Side chain substitutions in a minibinder against HycA

The target is the bacterial formate hydrogenlyase regulatory protein HycA.

Target sequence: MAVPLRIPIAHEPDYRNDTIGRYAAGYFYAAVHGARRDVDDLDESFAWYAYVHRFDHDGRHEASTIRRIGVGRYLTDPQAVDRILATLMDELDAPRFDDIAVQPFRLTDDGALFGLVDESDADRGDWAELYPDRLGFTQPWDGSYST

Starting binder sequence: SKERVKELIKKEKNKQRKYLLDNFVDEIEEKMGGNADPALELLEKAAKAKSEEEFFEILKEAERRYLR

All structures and binding outcomes described here are computer predictions, and none has been measured.

What is the verdict on tyrosine in place of the binder's Gln16, which touches target Leu75 and Pro78, together with leucine in place of Phe56, which rests on target Tyr74? Indifferent: predicted binding hardly changes, and the starting design remains the current lead. Tyr16 keeps the glutamine's contacts, including a hydrogen bond to the Leu75 backbone. Leu56 only grazes Tyr74 and binder Leu59 loses touch with it, so some packing there seems dispensable.

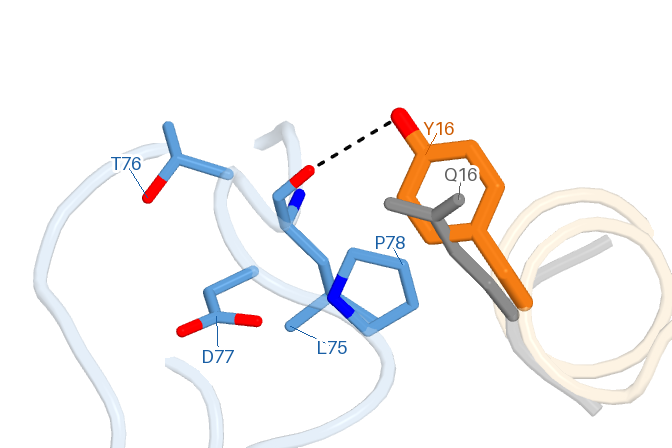
Tyrosine in place of Gln16 near target Leu75 and Pro78, with the old side chain gray, the new one orange and target residues blue. The close-ups each come from a single predicted structure, whose polar contacts are dashed; the description keeps to bonds found in a majority of the models.

Is binding affected by glutamate in place of both Tyr19, which lies against target Val32, Trp48, Leu75 and Val81, and Asp22, which bonds to target Tyr15 and Arg16? It seems so: predicted binding weakens sharply. No reliable bound structure emerges, but a plausible cause is the exchange of a large ring for a small negative group on a mostly nonpolar patch.

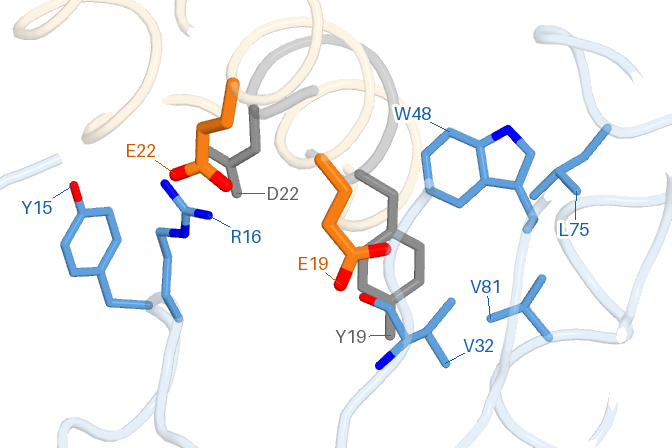
Glutamate in place of Tyr19 and Asp22, with target Tyr15, Arg16, Val32, Trp48, Leu75 and Val81.

Binder Asp26 forms a salt bridge with target Arg16, hydrogen bonds to His33 and touches Arg134. Should serine in its place leave binding intact, or change it? Leave it intact, by prediction. Ser26 still touches Arg134, and binder Asn23 picks up a hydrogen bond to His33, which may offset what is lost.

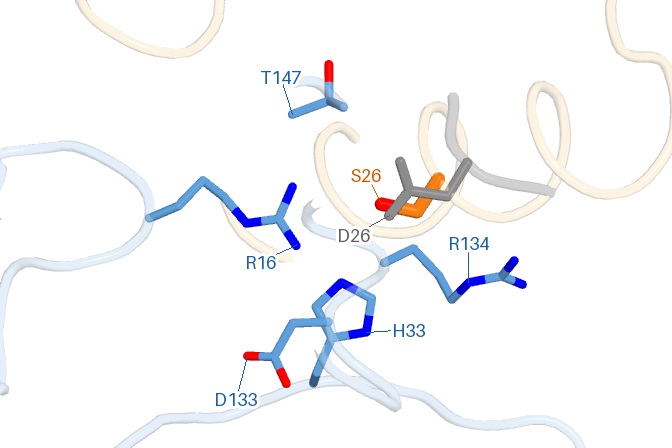
Serine in place of Asp26, with target Arg16, His33 and Arg134.

Does it help or hurt to put threonine in place of Tyr19, on the patch around target Trp48, and glutamine in place of Lys60, which just brushes target Tyr74? It hurts predicted binding. The complex is too uncertain to read and the substitutions are not separated, though threonine is probably too short to cover the surface that tyrosine spans.

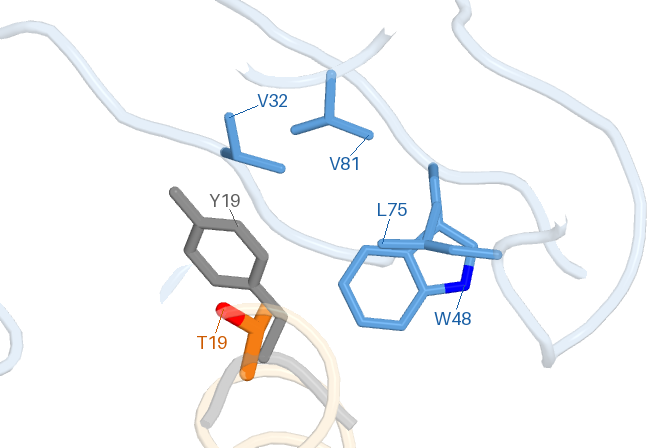
Threonine in place of Tyr19, with target Val32, Trp48, Leu75 and Val81.

Does the target get a stronger partner from phenylalanine in place of Tyr19, on that same patch, and aspartate in place of Glu30, which pairs with target Arg134? No, the prediction is an equivalent one. Phe19 covers the same residues, Asp30 keeps the salt bridge, and binder Asn23 gains a hydrogen bond to target His33. The tyrosine's packing appears to matter more than its hydroxyl.

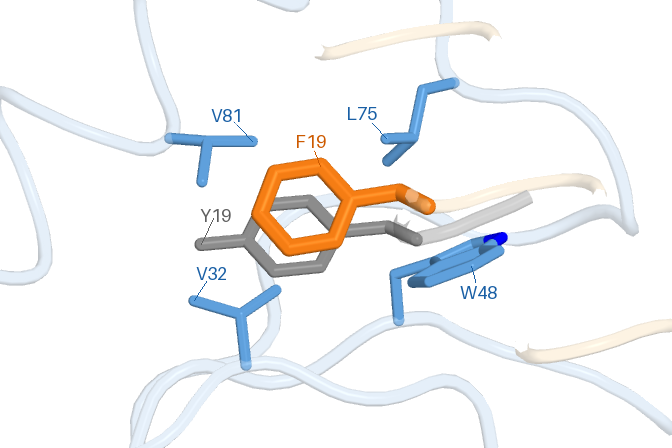
Phenylalanine in place of Tyr19, with target Val32, Trp48, Leu75 and Val81.

Is binding preserved with tryptophan in place of Asp22, which has a hydrogen bond to target Tyr15 and a salt bridge to Arg16? Yes, it is essentially preserved in the model. Trp22 lies against both residues, and binder Leu20 now reaches target Leu75. Packing may be standing in for the lost polar bonds.

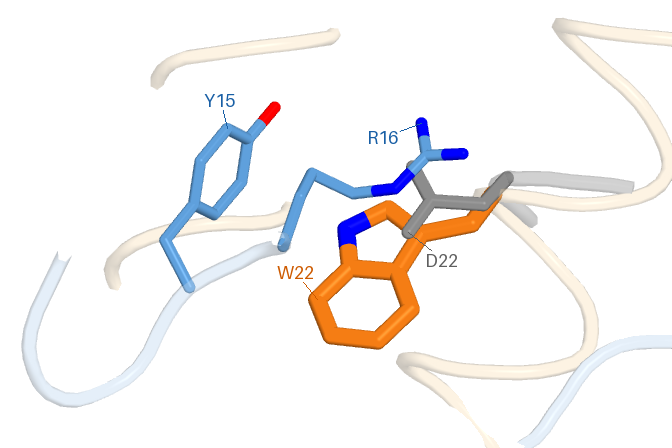
Tryptophan in place of Asp22, with target Tyr15 and Arg16.

What is the verdict on tyrosine in place of Glu63, which sits against target Arg73 and Tyr74, with a salt bridge to the first and a hydrogen bond to the second? Unfavorable: far weaker predicted binding. The binder cannot be placed with confidence, so the cause is uncertain, but the bulky ring may not fit where the glutamate does.

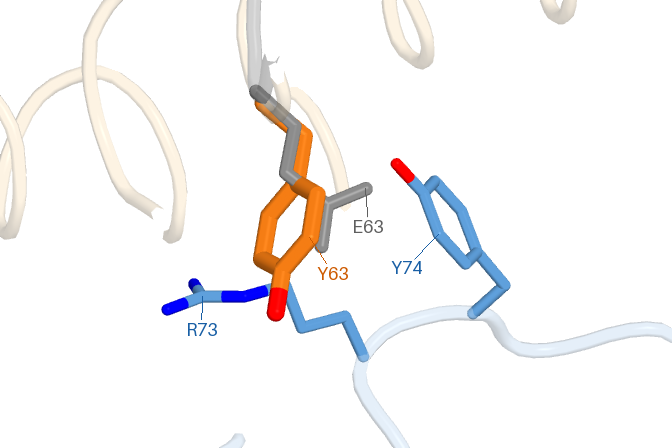
Tyrosine in place of Glu63, laid onto the earlier design's pose, with target Arg73 and Tyr74.

Is binding affected by alanine in place of Asp22 and asparagine in place of Glu63, which removes the acids paired with target Arg16 and Arg73? It doesn't appear to be in the prediction. Ala22 touches Arg16, Asn63 hydrogen bonds to Arg73 and binder Leu20 gains target Leu75, while binder Lys2 and Leu59 lose their contacts. Neither salt bridge looks essential, which points to bulk as the trouble with tyrosine at 63.

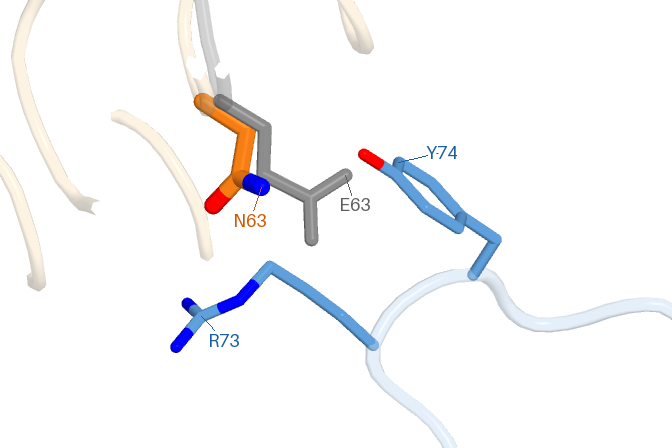
Asparagine in place of Glu63, with target Arg73 and Tyr74.

Should binding stay intact or change with lysine in place of Glu27, which bridges target Arg36 and Arg73, and tryptophan in place of Lys60, at the edge of target Tyr74? It is predicted to change, much for the worse. There is no trustworthy structure to inspect. A positive charge facing both arginines is likely to be repelled, although the tryptophan could share the blame.

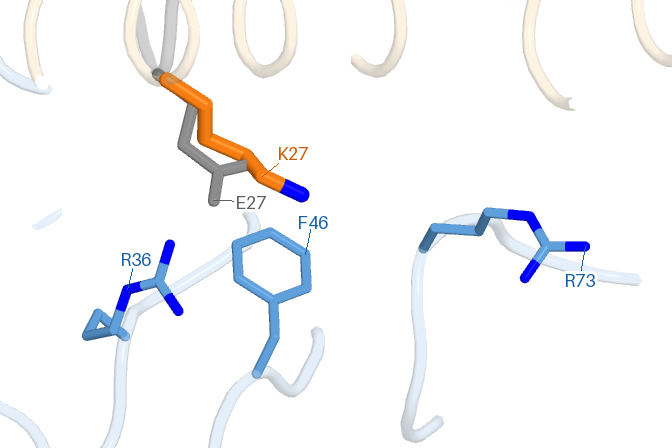
Lysine in place of Glu27, with target Arg36, Phe46 and Arg73.

Does it help or hurt to have tyrosine in place of Lys2, which hydrogen bonds to the backbone of target Thr147, and tryptophan in place of Leu20, which touches target Trp48 and Tyr74? It hurts, by computation, and leaves the binder's position unresolved. The Lys2 bond disappears without evident cost in an earlier step, so crowding by the rigid tryptophan is the likelier explanation.

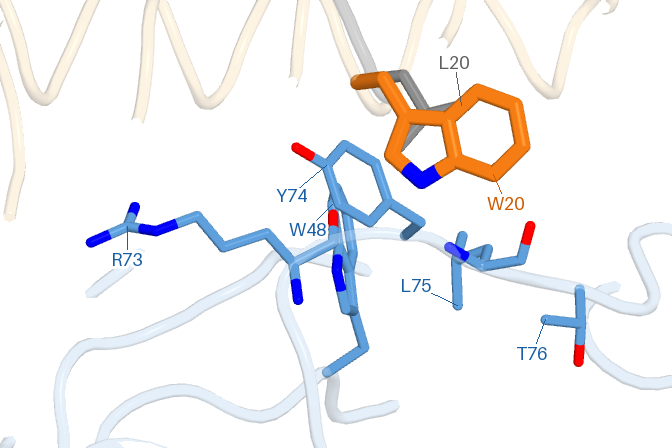
Tryptophan in place of Leu20, with target Trp48, Tyr74 and Leu75.

Does arginine in place of Gln16, which contacts target Leu75 and Pro78, make a stronger partner than the current lead? No, the two are predicted to be about equal. Arg16 keeps the packing but drops the hydrogen bond to the Leu75 backbone, suggesting that this bond contributes little.

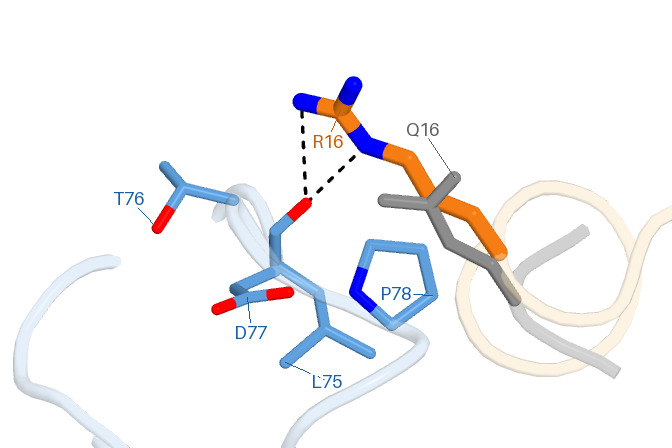
Arginine in place of Gln16, with target Leu75 and Pro78.

Is binding preserved with leucine in place of Lys18, which hydrogen bonds to the backbone of target Asp14, and valine in place of Leu59, which leans on target Tyr74? No, predicted binding is reduced, and the new contacts cannot be read reliably. Leucine's side chain cannot donate that bond, and valine is shorter and less suited to a helix than the residue it replaces, so either could be responsible.

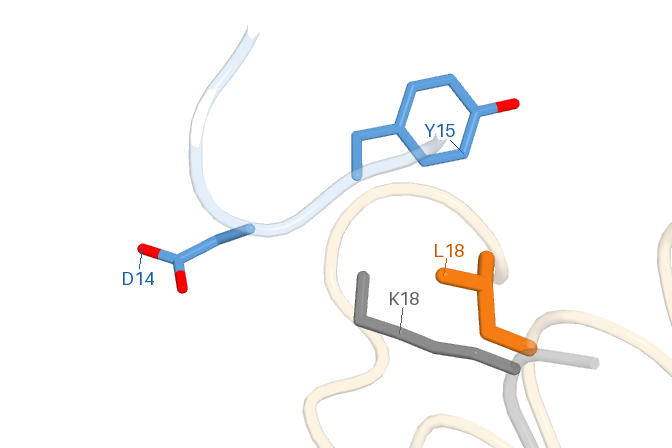
Leucine in place of Lys18, with target Asp14 and Tyr15.

What is the verdict on alanine in place of Leu67, a loop residue near the binder's end that only skims target Arg73? Unfavorable: weaker predicted binding, with no dependable bound arrangement. So faint a contact does not explain the loss.

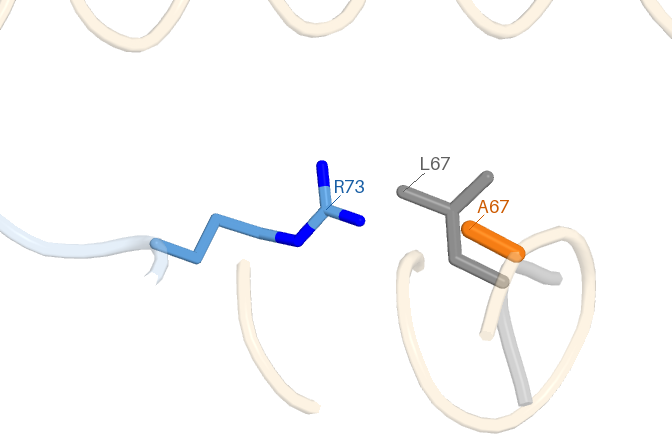
Alanine in place of Leu67, with target Arg73.

Is binding affected by phenylalanine in place of Lys10, which pairs with target Glu12 and touches Tyr15, and methionine in place of Leu20, against target Trp48 and Tyr74? It seems so: predicted binding improves, and this variant becomes the current lead. Phe10 gives up the salt bridge but stays on Tyr15, while Met20 keeps the leucine's contacts and adds target Leu75. An aromatic neighbor may suit Tyr15, and flexible methionine may fit more readily than tryptophan, but neither substitution can be credited alone.

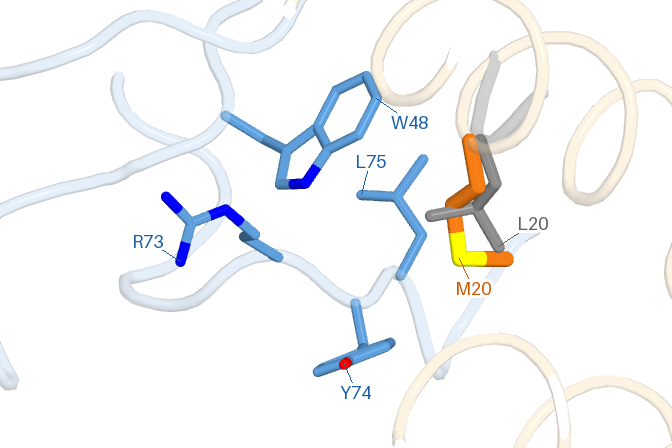
Methionine in place of Leu20, with target Trp48, Tyr74 and Leu75.

Should this lead's binding stay intact or change with glutamate in place of Asp26, paired with target Arg16, and tryptophan in place of Leu59, beside target Tyr74? The expected change is for the worse. Glu26 keeps the salt bridge, and Trp59 touches target Arg73 and Tyr74. Binder Glu27 gains packing on Arg73, but binder Phe24 loses both residues and Glu63 loses its hydrogen bond to Tyr74. The large ring may be displacing its neighbors.

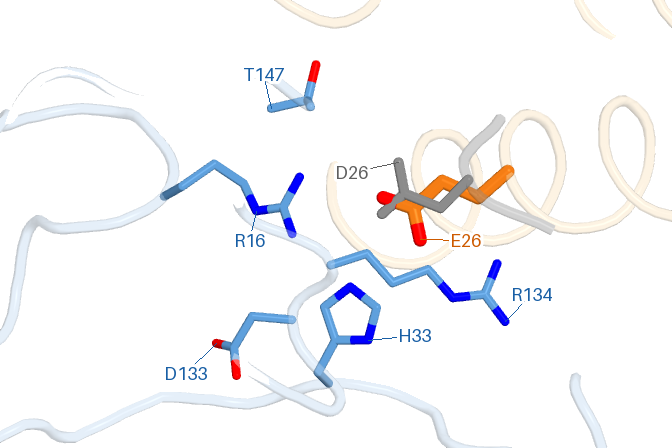
Glutamate in place of Asp26, with target Arg16, His33 and Arg134.

Does it help or hurt to put leucine in place of Asn23, which meets target His33, Phe46 and Trp48, and aspartate in place of Glu63, bonded to target Arg73 and Tyr74? Neither, according to the prediction. Leu23 keeps Trp48 and shifts to target Gly34 and Arg73. Asp63 retains the polar bonds without the packing, and binder Leu59 leaves Tyr74. Position 63 again seems to accept a smaller polar residue.

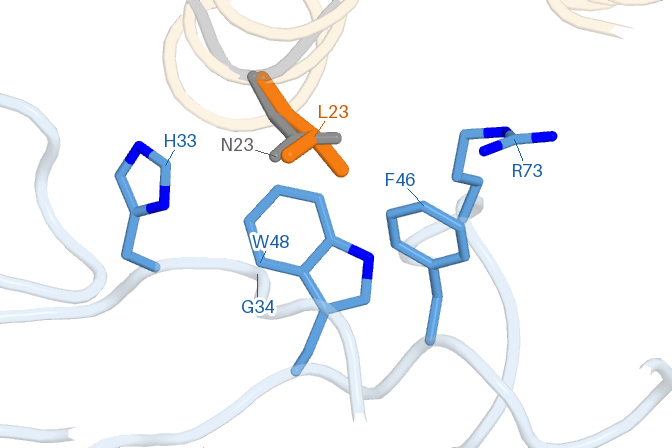
Leucine in place of Asn23, with target His33, Gly34, Phe46, Trp48 and Arg73.

Does the target get a stronger partner from arginine in place of Tyr19, the ring lying on target Val32, Trp48, Leu75 and Val81? Yes, a stronger one is predicted, and Arg19 joins Phe10 and Met20 in the current lead. It keeps the packing except on Val81 and forms a salt bridge with target Asp82, while binder Glu27 settles against target Arg73. Arginine's long stem probably covers the nonpolar patch as its charged tip reaches the acid, which could also have repelled glutamate here.

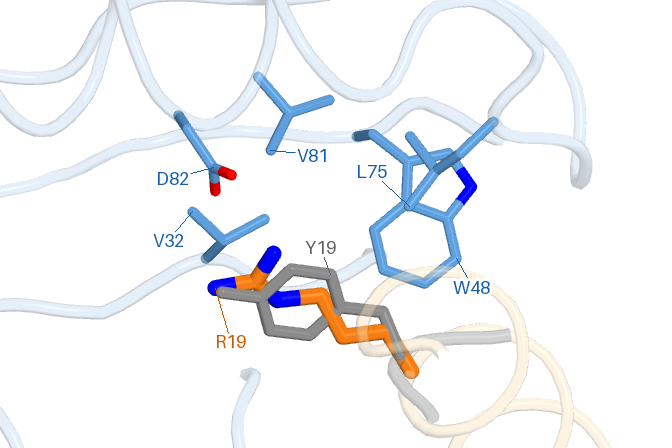
Arginine in place of Tyr19, with target Val32, Trp48, Leu75, Val81 and Asp82.

Is binding preserved with isoleucine in place of Asp22, paired with target Arg16, and serine in place of Asn23, now touching target Phe46 and Trp48? Preserved and improved, in the prediction, so both substitutions are kept. Ile22 rests on Arg16 without a salt bridge, and Ser23 touches only Trp48. Binder Lys18 gains packing on target Tyr15, while Glu27 loses its packing on target Arg73. These contacts do not clearly explain the gain, and neither substitution is tested alone.

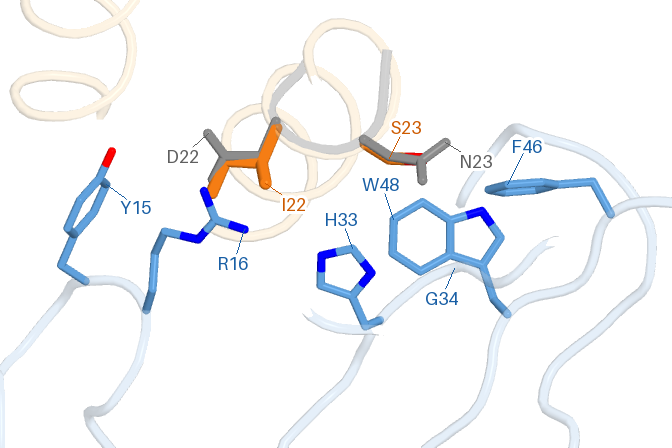
Isoleucine in place of Asp22 and serine in place of Asn23, with target Tyr15, Arg16, Phe46 and Trp48.

Which design ranks best overall? It is the one carrying Phe10, Arg19, Met20, Ile22 and Ser23, whose predicted binding is far better than that of the start.

Final binder sequence: SKERVKELIFKEKNKQRKRMLISFVDEIEEKMGGNADPALELLEKAAKAKSEEEFFEILKEAERRYLR

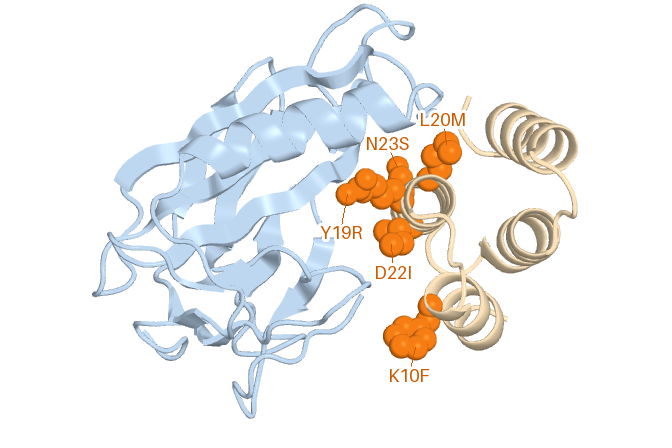
The whole final complex, with the target pale blue, the binder pale orange and the side chains that differ from the start as orange spheres.

What, then, does this target want from a binder? The predictions favor long, flexible side chains on the binder's second helix, facing target Val32, Trp48, Tyr74 and Leu75. At binder position 19, tyrosine or phenylalanine serves and arginine does better, the only gain traced to a single substitution. Its salt bridge to target Asp82 is absent from the final model, so that explanation stays tentative. Methionine at 20 is favored together with phenylalanine at 10, as is isoleucine at 22 together with serine at 23.

Around this center, the best model sets binder Asp26, Glu27, Glu30 and Glu63 against target Arg16, Arg36, Arg73 and Arg134. The acids at 26 and 63 can each give way to a small neutral polar residue, whereas Glu27 seems worth keeping. Binder Phe24, Phe56, Leu59, Lys60 and Leu67 complete the packing around target Arg73 and Tyr74.

The predictions disfavor tyrosine at binder position 63 and alanine at 67. With less certainty, because these come from paired substitutions, they also argue against a short or acidic residue at 19, a positive charge at 27, leucine at 18 combined with valine at 59, and tryptophan at 20, 59 or 60, where the space around target Tyr74 appears limited.